# Nanobody variants against RNA polymerase subunit sigma-24

The target is RNA polymerase subunit sigma-24 from Chlorobiaceae.

Target sequence: MMRISKTPFDILDDIYSLAYWMTGSARASEELVRDTYRKTEAQSEETELLKRFRNIYVDRYGQHAELTLLEQENGKSSAELHEMKNRAADVKLAVLLAAITGMKHRQISDILGKPVETVRTWLFWGRKALVLDGPLKASA

Starting nanobody, numbered sequentially along the chain: QLQLVESGGGLVQAGGSLRLSCTASGSGQAMGWFRQGPGKEREFVAVIIDDGDVTYYVDSVKGRFTISRDNAKNTLYLQMNSLKSEDTAVYYCAAIELRQGGKRYWGKGTRVTVSS

Predicted starting complex, target first:
């Protein structure tokens, strides 16, 4: 409940960790951190920085993201599972936001621009898939 | 172990200027300045990332303070202009090594007193 406000160094550390887990590259991570902070607008809230990070990441690397969902018993799939495969970068980011920053479903929903119910589904299935995809690769 | 030593603090009249320096024994991916005013918690002032073309400031100092670094000398600067009494604080140099799990390093601080 009670928590000292995150400093910009704390937020930098979280964004670097997210970037590293998403890209697997220290260089790509430093570039993503730098570019996230490049706009020096008055608003410095953590959520706004994470939205900028997500937008830059998806634009730059989003087409390289894939998920391998474990085969489900009885061969069922849903429209939500199909959306997850089409949005692999956001699904991985949702899982990592929860794991690294401790953010709740509503905060993740705000950052990703997706309904809370979608985030809930993504966290449930995405946690099962995360290890299979590994860090996304970034080309120099 | 990264060591940070601040200098340049002192007494200055409101409206005046002061330049702080921080000599580092190495470099981190981001360096910055924090300050702690009387009876207050330490607060963020400014950060400079990597080679210095990306900076970020707390709103209360924007336009008055300029952070810069000289990587060849491993030195961080804070140019403080148009100083106000609320800028009175101990100023701390800080660094974060992002590749080392976000390890933080702090200097001992340098005192800035802004008189009316």
């Amino acid at each position: 409940m009670m928590r000292i406000s995150k400093t910009p160094f704390d937020i930098l550390d979280d964004i670097y960790s997210l970037a590293y887990w998403m890209t697997g590259s220290a260089r790509a991570s430093e570039e993503l951190v730098r570019d996230t902070y490049r706009k020096t607008e008055a608003q410095s809230e953590e959520t706004e920085l994470l939205k900028r990070f997500r937008n830059i990441y998806v634009d730059r690397y989003g087409q390289h993201a894939e998920l391998t969902l474990l085969e489900q018993e009885n061969g069922k799939s849903s429209a939500e599972l199909h959306e997850m495969k089409n949005r692999a970068a956001d699904v991985k980011l949702a899982v990592l936001l929860a794991a690294i920053t401790g953010m709740k479903h509503r905060q993740i929903s705000d950052i990703l621009g997706k309904p809370v119910e979608t985030v809930r589904t993504w966290l449930f299935w995405g946690r099962k898939a995360l290890v299979l995809d590994g860090p996304l690769k970034a080309s120099a | 172990q990264l060591q940070l030593v601040e200098s340049g603090g002192g007494l200055v009249q409101a409206g005046g200027s002061l330049r702080l320096s921080c000599t580092a024994s190495g470099s981190g991916q981001a360096m910055g300045w924090f300050r702690q005013g009387p009876g207050k918690e330490r607060e963020f002032v400014a950060v400079i990332i990597d080679d210095g073309d990306v900076t970020y400031y707390v709103d209360s100092v924007k336009g008055r303070f300029t952070i810069s670094r000289d990587n060849a000398k491993n030195t961080l600067y804070l140019q403080m202009n148009s100083l106000k009494s609320e800028d009175t604080a101990v100023y701390y140099c800080a660094a974060i090594e992002l590749r080392q799990g976000g390890k933080r390093y702090w200097g001992k601080g340098t005192r800035v007193t802004v008189s009316s």

All structures and binding outcomes here are computed predictions, not measurements.

## The binder's arginines and the target's acidic residues

Problem: Is the R99S+R104K candidate a better binder than the starting design, our first reference?

Solution: No, it is predicted to be poorer. In the reference, binder Arg99 forms a salt bridge with target Glu30, and binder Arg104 with target Asp10 and Asp13. The candidate cannot be placed reliably on the target, and the effects of its two swaps cannot be separated.

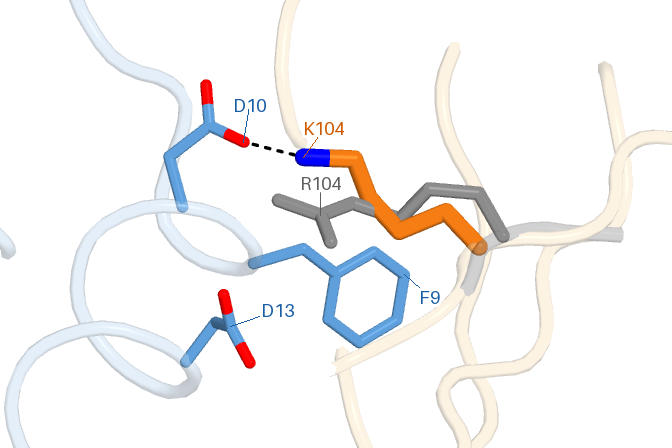
R104K near target Phe9, Asp10 and Asp13, with the old side chain gray, the new one orange and target residues blue. In every panel, a dashed line is a polar contact in that particular model; the text counts only contacts that most of the models share.

Problem: Does R104E make the binder stickier?

Solution: Yes, it is modelled as stickier and becomes the reference. Binder Glu104 still rests against target Phe9, but gives up both salt bridges and puts a negative charge near target Asp10. That would usually be unfavorable, so these contacts do not explain the gain.

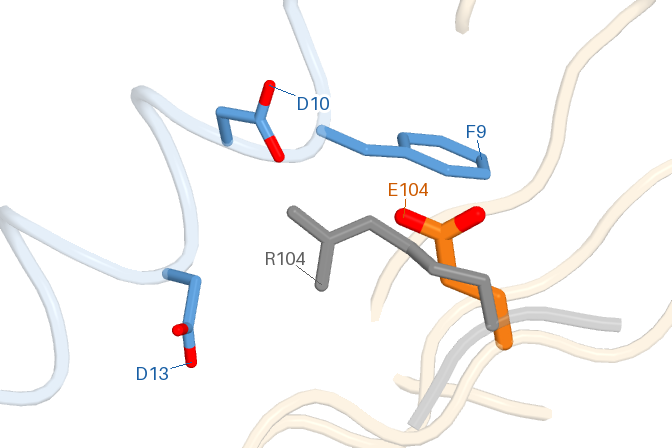
R104E beside target Phe9, Asp10 and Asp13.

## Around the target's aromatic residues and Glu30

Problem: What does V54A+A94V do to affinity?

Solution: It lowers predicted affinity. Binder Val54 lies against target Tyr37 and Arg38, whereas the smaller Ala54 reaches only Tyr37. Binder Val94 touches target Phe9, as Ala94 does. Other contacts shift in both directions, so reduced packing is a plausible cause, but neither swap can be singled out.

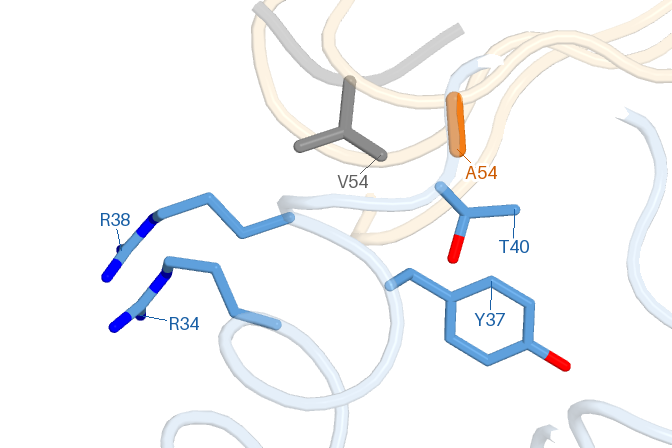
V54A with target Arg34, Tyr37 and Arg38.

Problem: Is the L98F candidate a better binder than the reference?

Solution: No, it is expected to bind more weakly. Binder Leu98 fits against target Leu12, Asp13 and Tyr16, while Phe98 keeps only Leu12 and Tyr16. Neighboring binder Arg99 also loses its contact with target Ala26 and its salt bridge to Glu30, suggesting that the bulkier ring displaces the loop.

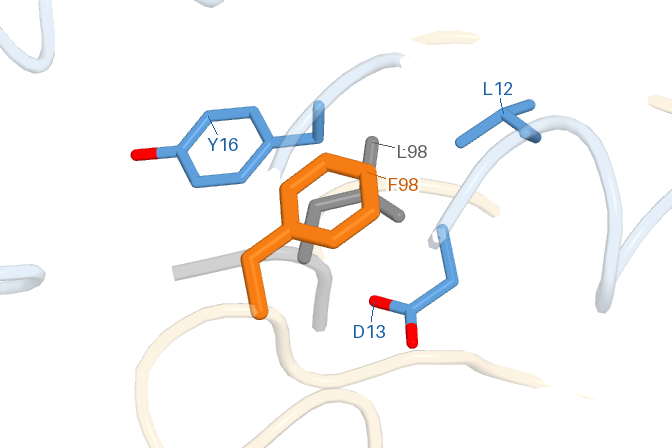
L98F against target Leu12, Asp13 and Tyr16.

Problem: Does R99L make the binder stickier?

Solution: No, it is predicted to be far less sticky. Binder Arg99 both touches target Ala26 and pairs with Glu30. No dependable pose emerges for the candidate, but leucine cannot form a salt bridge, which probably contributes to the loss.

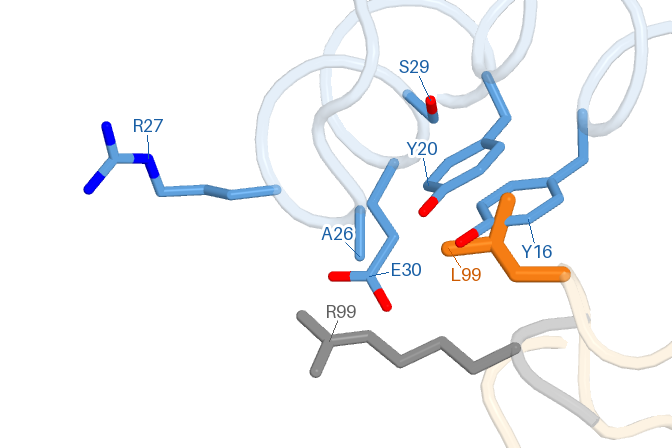
R99L, overlaid on the earlier pose, near target Ala26, Arg27 and Glu30.

Problem: What does Y56T+R99Y do to affinity?

Solution: It sharply lowers computed affinity, leaving the new contacts uncertain. In the reference, binder Tyr56 lies against target Tyr37, Ala42 and Gln43. Threonine offers much less surface there, and tyrosine at binder position 99 has no positive charge for target Glu30. Either swap, or both, could be responsible.

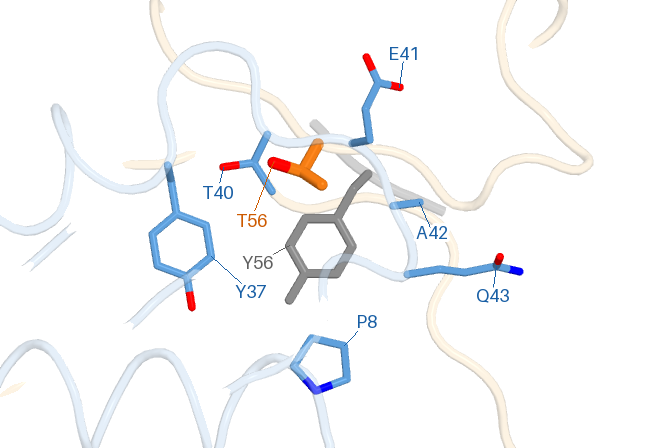
Y56T near target Pro8, Tyr37, Ala42 and Gln43.

Problem: Is the Y56N candidate a better binder than the reference?

Solution: No, it is predicted to be far poorer. This swap isolates binder Tyr56. Although the resulting pose is unreliable, a reasonable inference is that small, polar asparagine cannot replace the broad ring against target Tyr37, Ala42 and Gln43.

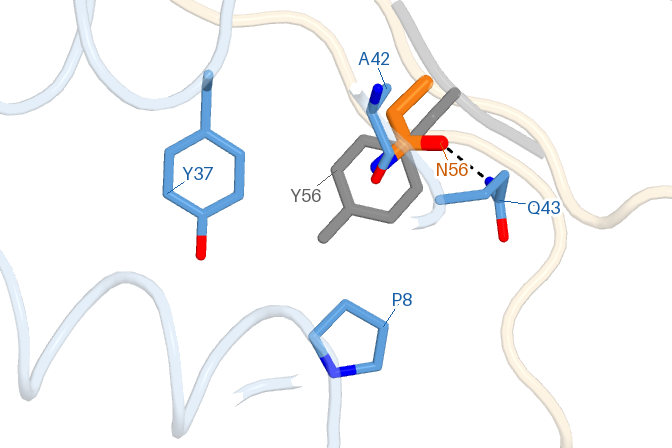
Y56N with target Pro8, Tyr37, Ala42 and Gln43.

Problem: Does Q29K make the binder stickier?

Solution: No, it is modelled as much less sticky. Binder Gln29 only grazes target Glu30. Lysine might seem a natural partner for that acid, yet the candidate has no well-defined placement, and the contacts do not explain so large a loss.

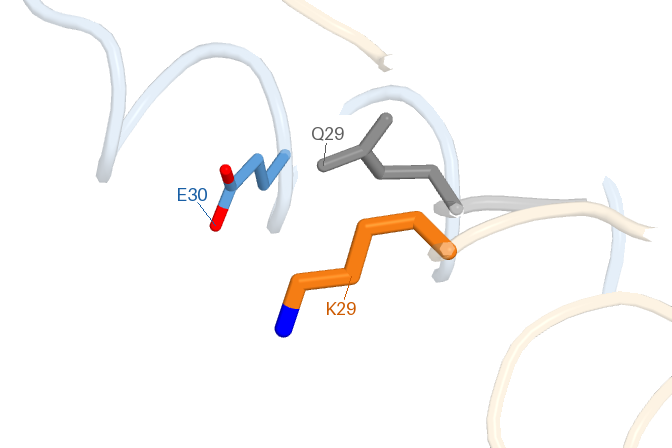
Q29K near target Glu30.

Problem: What does D50L+L98I do to affinity?

Solution: It lowers expected affinity. Binder Asp50 forms a salt bridge with target Arg34, which Leu50 trades for packing against target Glu30 and Arg34. Binder Ile98 retains the partners of Leu98, but binder Arg99 slips off target Ala26. A greasy side chain may suit those charged neighbors poorly, though isoleucine's different branching could also matter.

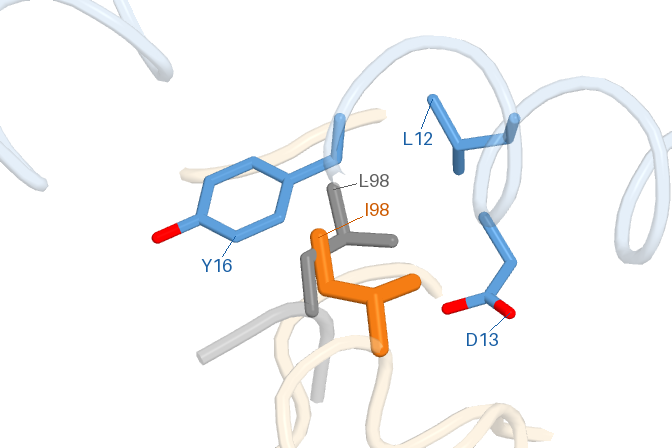
L98I beside target Leu12, Asp13 and Tyr16.

Problem: Is the L98G candidate a better binder than the reference?

Solution: No, its predicted binding is far weaker, with no trustworthy pose. Glycine removes the side chain that meets target Leu12, Asp13 and Tyr16, and makes the backbone more flexible. Together with L98F, this suggests that the site prefers a medium-sized hydrophobic residue.

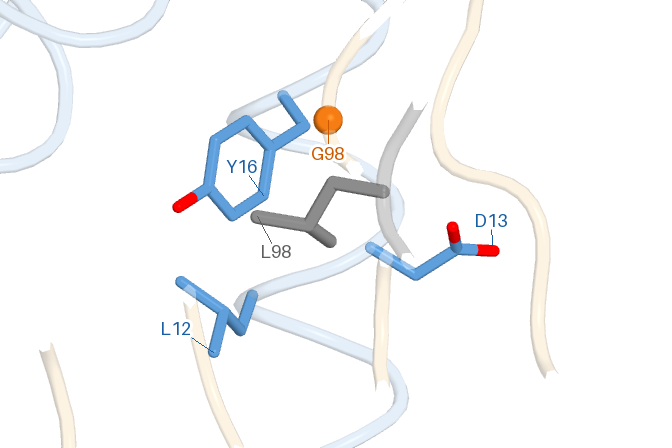
L98G with target Leu12, Asp13 and Tyr16.

Problem: Does Q29D make the binder stickier?

Solution: No, it is computed to be less sticky. Where neutral binder Gln29 brushes target Glu30, Asp29 brings a like charge, and binder Arg99 loses contact with target Ala26. Repulsion may contribute, but lysine also fares badly here, so charge alone cannot account for this position.

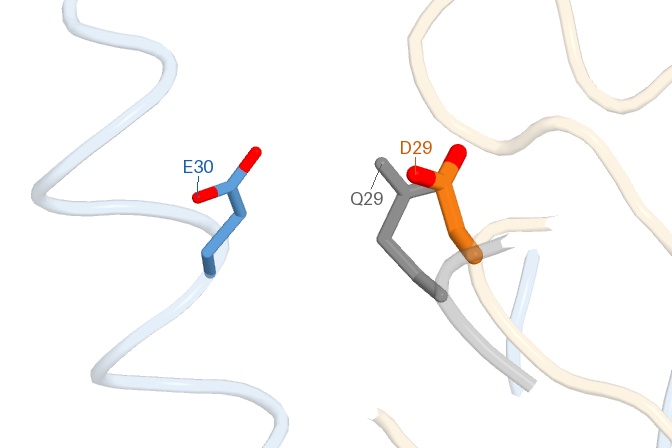
Q29D near target Glu30.

## The binder's second loop and its flanking strands

Problem: What does G52A do to affinity?

Solution: It raises predicted affinity, so the reference now carries G52A+R104E. Neither Gly52 nor Ala52 of the binder touches the target consistently. Elsewhere, binder Ala30 gains contact with target Phe9, binder Val47 with target Pro8, and binder Tyr57 forms a backbone hydrogen bond to target Gln43. Alanine may act indirectly by restricting the loop's shape.

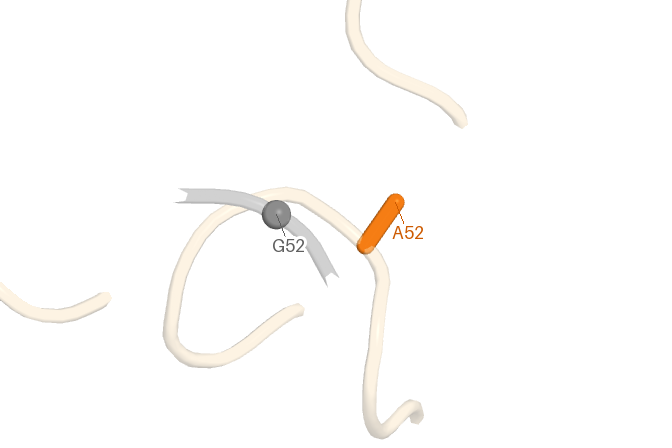
G52A, with no target residue close enough to be drawn.

Problem: Is the Y56F+L98F candidate a better binder than the reference?

Solution: No, it is expected to be far poorer, and its placement is uncertain. Binder Tyr56 now meets target Pro8, Tyr37 and Gln43, and phenylalanine keeps its ring but lacks its hydroxyl. Since L98F alone is unfavorable on the previous reference, this result cannot show whether the hydroxyl matters.

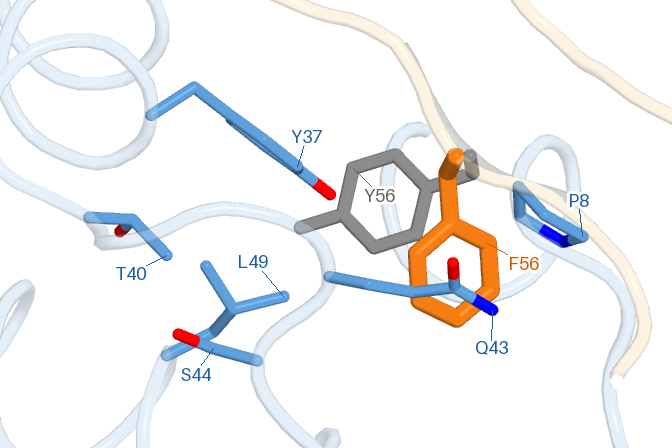
Y56F, overlaid on the earlier pose, near target Pro8, Tyr37 and Gln43.

Problem: Does V47D+Y56F make the binder stickier?

Solution: No, it is predicted to be far less sticky. Binder Val47 sits against target Pro8 and Phe9, a nonpolar patch where burying aspartate would probably be costly. However, no reliable pose is available, and Y56F is never tested alone, so the loss belongs to the pair.

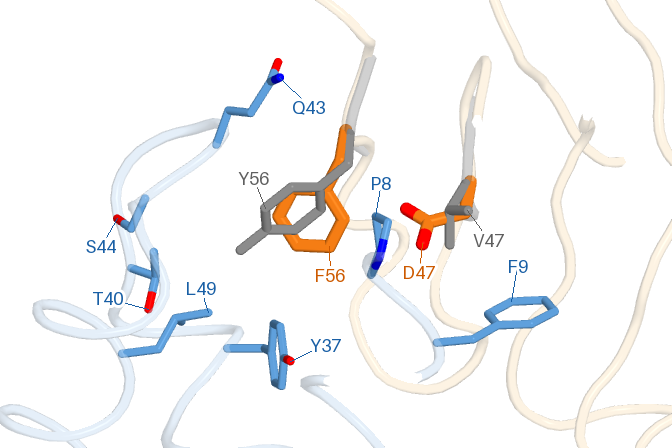
V47D+Y56F, overlaid on the earlier pose, with target Pro8, Phe9, Tyr37 and Gln43.

Problem: What does Q29D+D51I do to affinity?

Solution: It raises modelled affinity, and both swaps join the reference. Binder Asp51 has no lasting target contact, whereas Ile51 nestles against target Val33 and makes a backbone hydrogen bond to Arg34. Binder Ala52 also gains contact with that arginine, while binder Asp29 sits near the like charge of target Glu30.

The new hydrophobic packing is a plausible explanation, since Q29D alone is unfavorable on an earlier reference. Still, D51I is not tested separately, so only the pair can be credited.

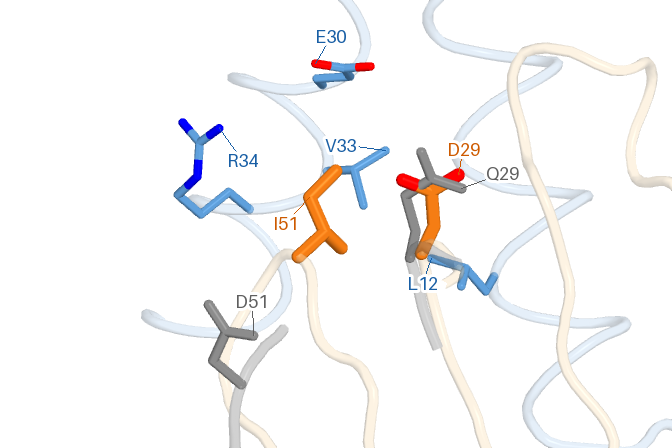
Q29D+D51I, with the old binder overlaid on the new pose, near target Glu30, Val33 and Arg34.

## The whole interface

The best candidate carries Q29D+D51I+G52A+R104E. It is predicted to bind far better than the start, with a confidently modelled interface.

Final sequence: QLQLVESGGGLVQAGGSLRLSCTASGSGDAMGWFRQGPGKEREFVAVIIDIADVTYYVDSVKGRFTISRDNAKNTLYLQMNSLKSEDTAVYYCAAIELRQGGKEYWGKGTRVTVSS

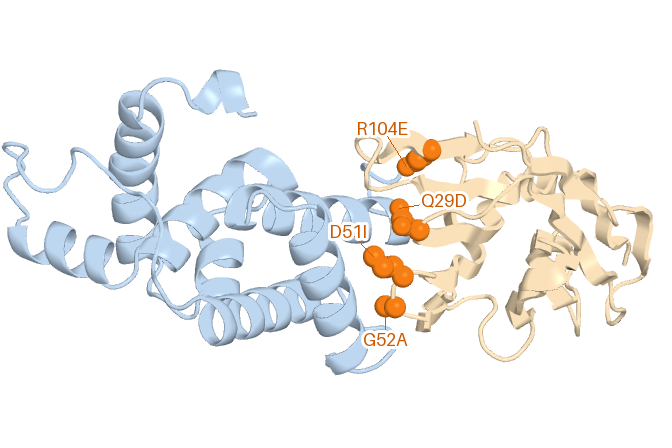
The final complex, with the target pale blue, the binder pale orange and side chains that differ from the start as orange spheres.

The predictions favor a largely hydrophobic binding face. Binder Phe34, Phe44, Val47, Ala94 and Ile96 cover the target's Pro8 and Phe9 patch. A medium-sized leucine at binder position 98 suits target Leu12 and Tyr16, and tyrosine at binder position 56 suits target Pro8, Tyr37 and Gln43. In the second loop, the favored design sets nonpolar Ile51 and small Ala52 against the target helix bearing Val33, Arg34 and Tyr37.

Charge preferences depend on position. The predictions favor keeping binder Arg99 paired with target Glu30, yet prefer glutamate to arginine at binder position 104 despite the lost salt bridges.

They argue against asparagine at binder position 56, glycine or phenylalanine at 98, leucine at 99, and lysine or aspartate as a lone swap at 29. More tentatively, because the evidence comes from paired swaps, they favor keeping binder Val54 and Asp50 and avoiding a charge at position 47.